Researcher: The target is bacterial methylglyoxal synthase.

Target sequence: MLRIAMIAHDGKKADLVSFLLHNKELFKSSQLIATATTGSFLEKAGFKVTKVLSGPSGGDAQIGAKVANGEVDFVFFFRDPLGKHPHEPDVQMLMRLCDVHNIPLATNPASAEYLLKGMIADEHTDI

Starting minibinder: MDAEFYENLINHFYRMDERGDSREEIIYQAEAILAVVREDLEDDPDADFARRLEEVIREFESR

This is the structural model for those sequences.
């Protein structure tokens, strides 16, 4: 069972949610970890979600802590390149934690699709 | 559901339009999200969002 953390900036939440909705069957055996409001919508959509705080309330830090503790297998972090500084300290910290702990990180739907397909190929082989 | 979350979703579709994404892609995303909300109208923000998103879809269909 894969543990997948989900974060999206406000301007990318629809991209994240749409990606999940159109690939719902591929997440059936996955545990999702999401920030509060994104997680609530994903629960409404029928996903099983562990919710952390909202991003502004510290949810990004909670996800970073889970990455550091080895509790996350993938991170989907869909950033808004137009609405935020690309080098915000919180964004840089989460990206660095993924690098330090060798956790795959996808920042857009195209990258997430390739990671997801790779994950399913490995799961099929290992089961 | 959080009304601010829904407002962010609405703004996303207009941003897709501003950057030149196709009407078909905008409608594709919007219809999937609308289906979720329509199946489970728990509170007033859900109902308001469903109405607003239906209007957004019609707007892009008419272009």
């Amino acid at each position: 069972m894969l543990r997948i953390a989900m974060i999206a900036h406000d301007g990318k939440k629809a991209d994240l949610v749409s990606f999940l909705l159109h690939n719902k069957e591929l997440f059936k055996s996955s545990q999702l970890i999401a920030t509060a409001t994104t997680g609530s919508f994903l629960e409404k959509a029928g996903f099983k979600v562990t919710k952390v705080l909202s991003g502004p309330s510290g949810g990004d830090a909670q996800i970073g802590a889970k990455v550091a503790n080895g509790e996350v297998d993938f991170v989907f972090f869909f950033r808004d390149p137009l609405g935020k500084h690309p080098h915000e300290p919180d964004v840089q910290m989460l990206m660095r934690l993924c690098d330090v702990h060798n956790i795959p990180l996808a920042t857009n739907p195209a990258s997430a699709e390739y990671l997801l397909k790779g994950m399913i190929a490995d799961e099929h082989t290992d089961i | 559901m959080d009304a601010e979350f829904y407002e962010n979703l609405i703004n996303h579709f207009y941003r897709m339009d501003e950057r030149g994404d196709s009407r078909e892609e905008i409608i594709y995303q919007a219809e999937a999200i609308l289906a979720v909300v329509r199946e489970d109208l728990e509170d007033d923000p859900d109902a308001d969002f469903a109405r607003r998103l239906e209007e957004v879809i019609r707007e892009f269909e008419s272009r």

Modeller: All structures and outcomes here are computed predictions, not measurements.

Researcher: What does p.Phe5Gly/p.Leu9Phe do to the binder?

Modeller: It is expected to be a much weaker binder than the start, and has no reliable pose. In binder helix 1, Phe5 lies against target Lys13, Thr37 and Phe41, and Leu9 against target Ala14. Glycine removes that ring, while phenylalanine may crowd Ala14.

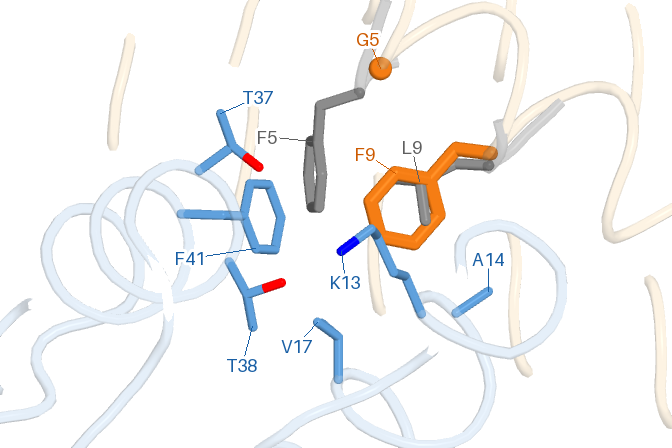
Edits p.Phe5Gly/p.Leu9Phe overlaid on the earlier pose, with old side chains gray, new ones orange, and target residues, including Ala14 and Phe41, blue. These views use one predicted model apiece and draw its polar contacts as dashes; the description keeps to bonds found in a majority of the models.

Researcher: And p.Phe5Leu/p.Phe13Met/p.Glu42Lys/p.Asp46His?

Modeller: A much weaker binder is expected, its placement uncertain. Besides shrinking Phe5, this variant removes two acids that form salt bridges with target Lys44, and either loss could matter. Binder Phe13 has no steady target contact to lose.

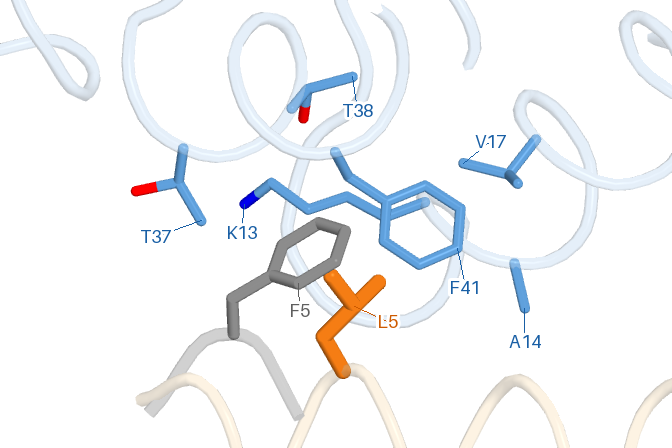
Edit p.Phe5Leu near target Lys13, Thr37 and Phe41.

Researcher: What about p.Asp2Thr/p.Phe5Leu/p.Arg19Trp/p.Tyr28Asn?

Modeller: This too is expected to bind far more weakly. Originally, binder Asp2 touches target Thr37, Tyr28 meets target His22, and Arg19 sits near the like charge of target Lys12. No dependable pose emerges, but losing Phe5 is again a suspect.

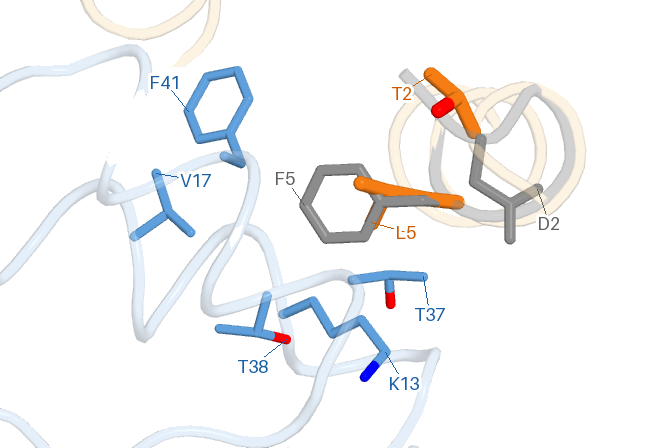
Edits p.Asp2Thr/p.Phe5Leu overlaid on the earlier pose, near target Thr37 and Phe41.

Researcher: How does p.Met1His/p.Tyr6Val/p.Ile33Trp/p.Asp46Leu fare?

Modeller: The prediction is a much weaker binder, without a settled pose. Ile33, in binder helix 2, rests on target Val17, where tryptophan may not fit. The other edits replace residues touching target Ser40, Phe41 and Lys44, so the cause stays open.

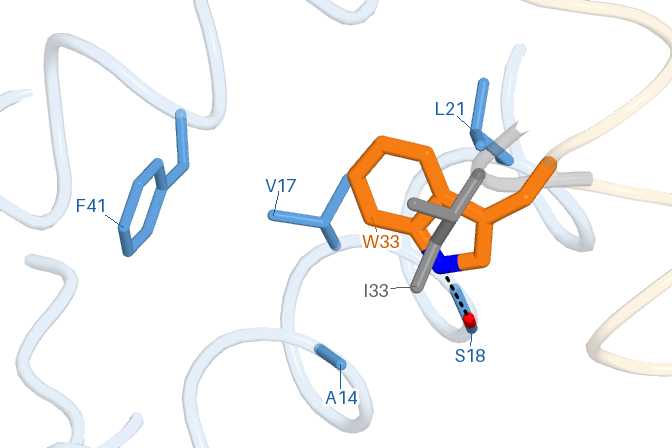
Edit p.Ile33Trp near target Val17, Leu21 and Phe41.

Researcher: And p.Asn8Glu/p.Ala32Glu/p.Asp40Asn?

Modeller: This variant is expected to be a stronger binder and becomes the working design. Binder position 8 trades contact with target Asp10 for a salt bridge to Lys13 and a hydrogen bond to Gly11's backbone. Glu32 gives up alanine's contact with target Leu21 but hydrogen-bonds to His22. Asn40 loses the salt bridge to target Lys44 while gaining a bond to its backbone. Better polar pairing may explain the gain, though no edit is isolated.

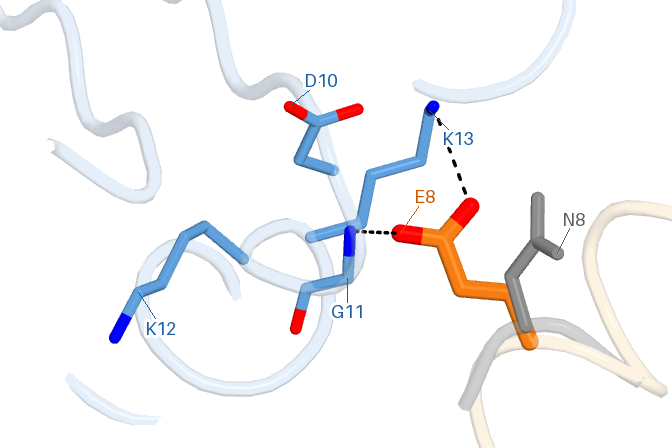
Edit p.Asn8Glu near target Asp10, Gly11 and Lys13.

Researcher: What comes of p.Leu9Gly/p.Ile33Tyr?

Modeller: Expect a much weaker binder than the working design, with no trustworthy placement. Glycine strips the side chain covering target Ala14 and may loosen the helix. Tyrosine may be too bulky where isoleucine meets target Val17 and Phe41.

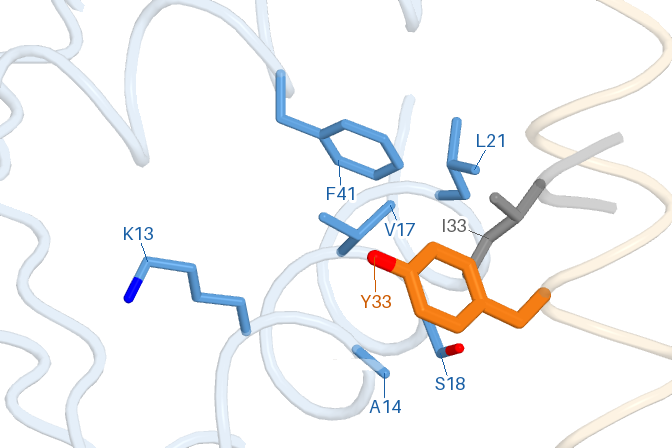
Edit p.Ile33Tyr near target Val17, Leu21 and Phe41.

Researcher: And p.Tyr6Phe/p.Arg15Phe/p.Tyr28Asn/p.Glu32Asn?

Modeller: Predicted binding is far weaker, and the pose is unresolved. Binder Tyr28 and Glu32 both contact target His22, which asparagines may not reach. Phenylalanine cannot reproduce Arg15's hydrogen bond to target Gly11, and at position 6 it removes a hydroxyl from the ring touching target Phe41.

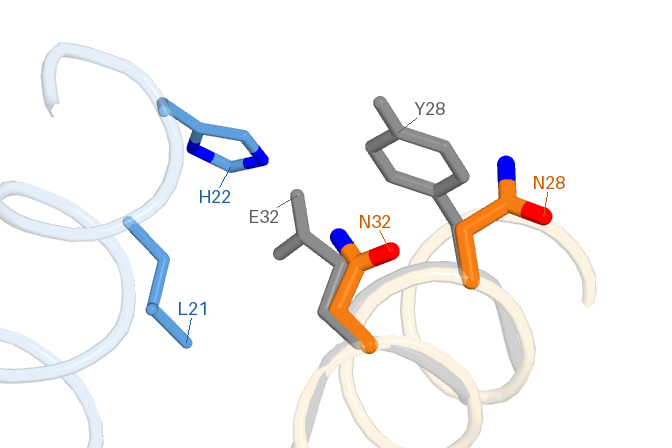
Edits p.Tyr28Asn/p.Glu32Asn overlaid on the earlier pose, near target Leu21 and His22.

Researcher: What about p.His12Leu/p.Gln29Arg?

Modeller: A stronger binder is expected, so both edits join the working design. Leu12 loses histidine's hydrogen bond to target Asp15 but lies against Ala14 and Asp15. Arg29 keeps glutamine's bond to target Ser18 and reaches His22. Nonpolar cover for Ala14, the longer reach, or both may help.

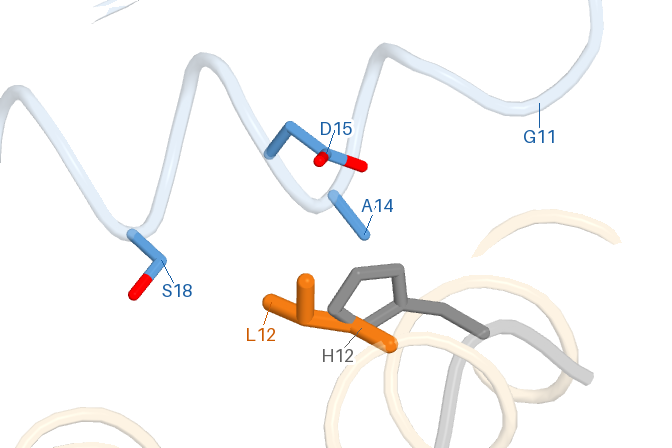
Edit p.His12Leu near target Ala14 and Asp15.

Researcher: And p.Glu8Asp/p.Tyr28Glu/p.Ser62Ala?

Modeller: It is expected to bind about equally well, and the working design stays. The shorter Asp8 still touches target Gly11 but loses its bonds to Lys13, Glu28 only grazes target His22, and binder position 62 makes no steady contact. The lost contacts don't explain the unchanged outcome.

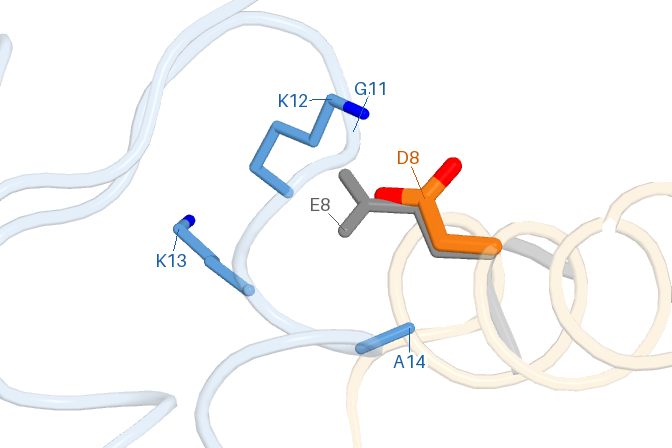
Edit p.Glu8Asp near target Gly11 and Lys13.

Researcher: How does p.Leu9Val/p.Tyr28Glu/p.Pro45Val/p.Phe49Ala fare?

Modeller: It is expected to be a stronger binder, and all four edits carry forward. Val9 touches target Ala14 as leucine does, Glu28 largely lets go of target His22, and positions 45 and 49 in binder helix 3 make no steady target contact. Binder Met1 picks up target Ser40 and Lys44, but the contacts offer no clear explanation.

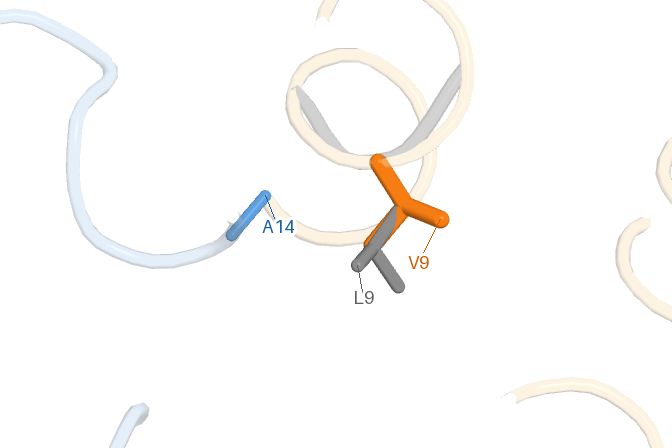
Edit p.Leu9Val beside target Ala14.

Researcher: And p.Tyr6Trp/p.Leu12Asn?

Modeller: The expectation is a much weaker binder. Trp6 leans more fully on target Phe41, and Asn12 hydrogen-bonds to target Asp15 while still touching Ala14. Despite these additions, the larger ring or the loss of leucine's nonpolar surface may be costly.

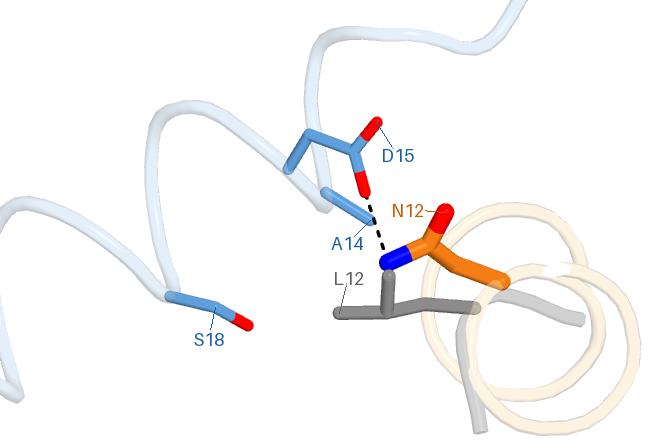
Edit p.Leu12Asn near target Ala14 and Asp15.

Researcher: What does p.Met1Glu/p.Arg15Lys do?

Modeller: It is expected to make a weaker binder. Binder Met1 spreads over target Thr37, Ser40, Phe41 and Lys44, whereas glutamate only brushes Thr37. Lys15 keeps arginine's salt bridge to target Asp15, but binder Glu8 loses its own to target Lys13. Either loss may contribute.

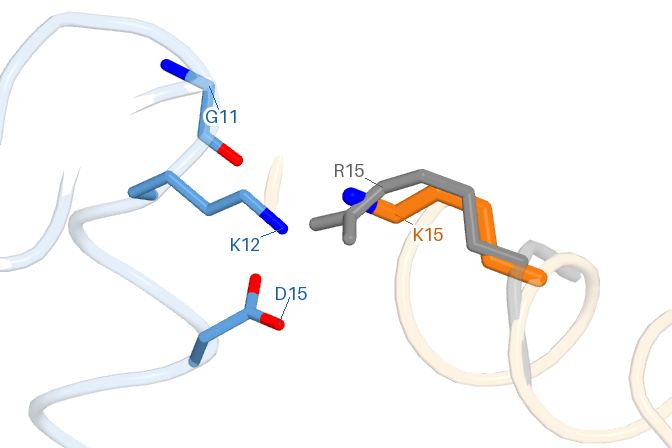
Edit p.Arg15Lys near target Gly11, Lys12 and Asp15.

Researcher: And p.Tyr6Phe/p.Ile33Met/p.Glu42Asn?

Modeller: Again, a weaker binder is predicted. Ile33 now touches only target Leu21; methionine adds Val17 and Phe41, and binder Phe6 also meets Phe41. However, Asn42 drops the salt bridge to target Lys44, and binder Met1 and Phe5 lose contacts, which may outweigh the extra packing.

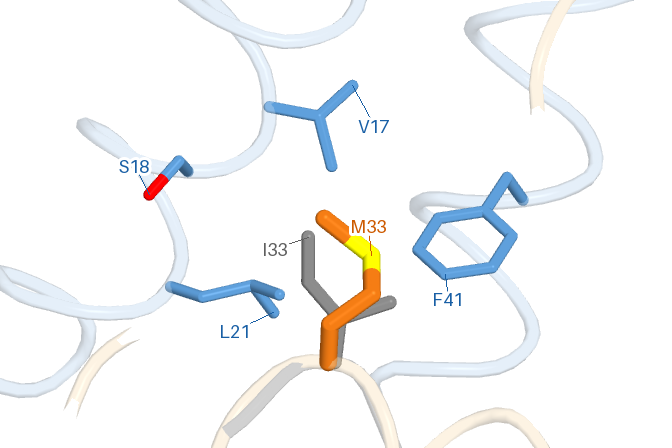
Edit p.Ile33Met near target Val17, Leu21 and Phe41.

Researcher: What about p.Phe5Tyr/p.Glu28Lys/p.Arg29Val/p.Ile33Thr?

Modeller: This is expected to be a far weaker binder, and it cannot be placed reliably. Tyr5 and Thr33 would bring hydroxyls toward nonpolar target Val17, Phe41 and Leu21, a plausible penalty. Val29 cannot keep arginine's hydrogen bond to target Ser18.

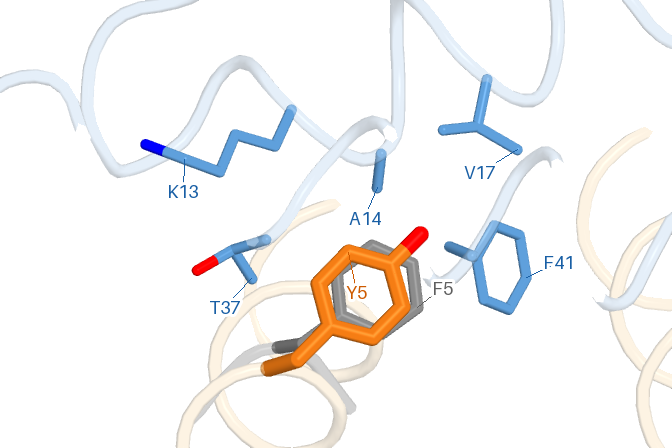
Edit p.Phe5Tyr near target Val17, Thr37 and Phe41.

Researcher: And p.Phe5Trp/p.Glu8Leu/p.Glu28Asn/p.Glu32Asp?

Modeller: Much weaker binding is expected. Trp5 adds a hydrogen bond to target Thr38, and Asp32 one to target Ser18. Yet Leu8 cannot pair with the charge of target Lys13, Asn28 has no steady contact, and binder Val9 and Leu12 both leave target Ala14, suggesting that helix 1 shifts.

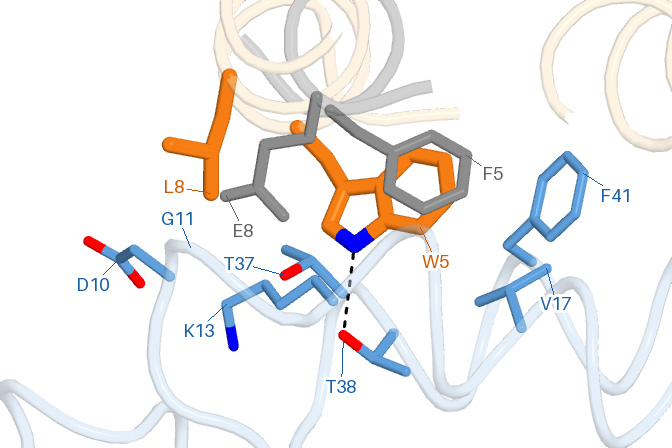
Edits p.Phe5Trp/p.Glu8Leu near target Lys13, Thr38 and Phe41.

Researcher: How does p.Glu32Arg/p.Val36Ile/p.Asn40Ile fare?

Modeller: A far weaker binder is predicted, with no convincing pose. Binder Val36 nestles among target Leu21, Phe41, Lys44 and Ala45, perhaps without room for isoleucine. The other edits replace hydrogen-bond partners of target His22 and Lys44.

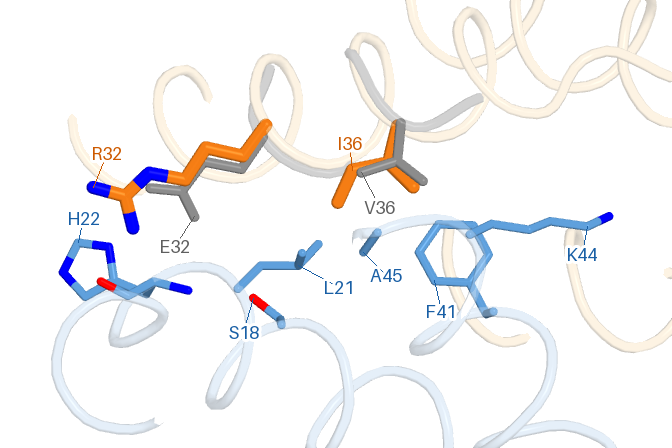
Edits p.Glu32Arg/p.Val36Ile overlaid on the earlier pose, near target Leu21, His22 and Phe41.

Researcher: And p.Tyr6Val/p.Val9Met/p.Arg15His?

Modeller: It is expected to be a much weaker binder. Met9 still touches target Ala14, but His15 loses the salt bridge to target Asp15, and binder Val6 and Met1 both lose touch with target Phe41. These losses may add up.

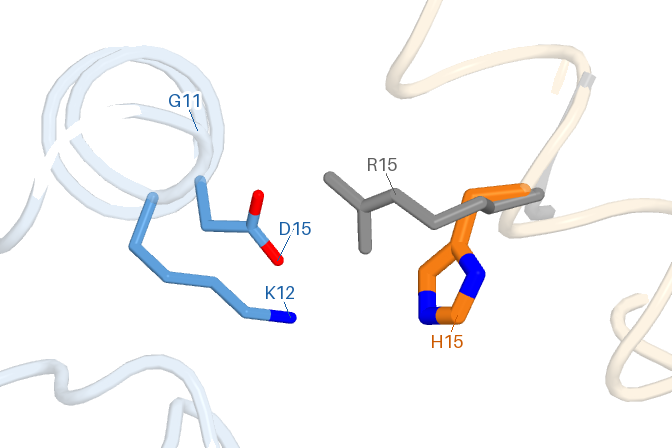
Edit p.Arg15His near target Gly11, Lys12 and Asp15.

Researcher: Which design is best overall?

Modeller: The working design carrying p.Asn8Glu/p.Leu9Val/p.His12Leu/p.Tyr28Glu/p.Gln29Arg/p.Ala32Glu/p.Asp40Asn/p.Pro45Val/p.Phe49Ala. It is expected to be a much stronger binder than the start, with a confidently predicted interface.

Its sequence: MDAEFYEEVINLFYRMDERGDSREEIIERAEEILAVVRENLEDDVDADAARRLEEVIREFESR

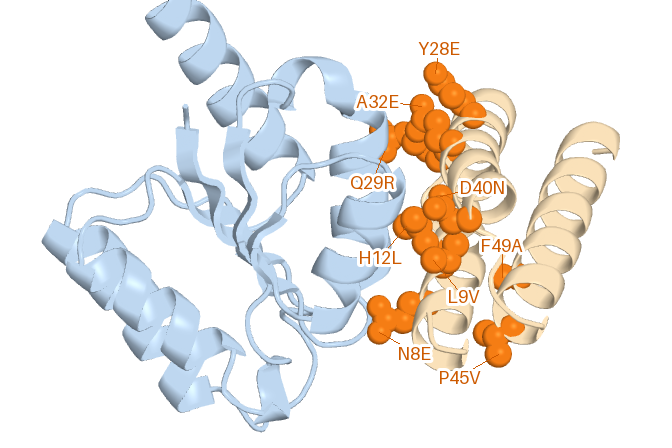
The final complex, with the target pale blue, the binder pale orange and side chains that differ from the start as orange spheres.

Researcher: What does this target want from a binder?

Modeller: The predictions favor a nonpolar centre: binder Met1, Phe5, Ile33, Val36 and Val37 over the target patch of Val17, Leu21, Thr37 and Phe41, with aliphatic Val9 and Leu12 covering target Ala14. Around it they favor polar partners: Glu8 for target Lys13, Arg15 for target Asp15, Arg29 for target Ser18, Glu32 for target His22, and Asn40 and Glu42 for target Lys44.

They argue against replacing binder Phe5, Tyr6 or Ile33, or removing the acid at 42, since every variant doing so is expected to be a weaker binder, even when it gains contacts. Those edits always come with others, so each position's role remains an inference.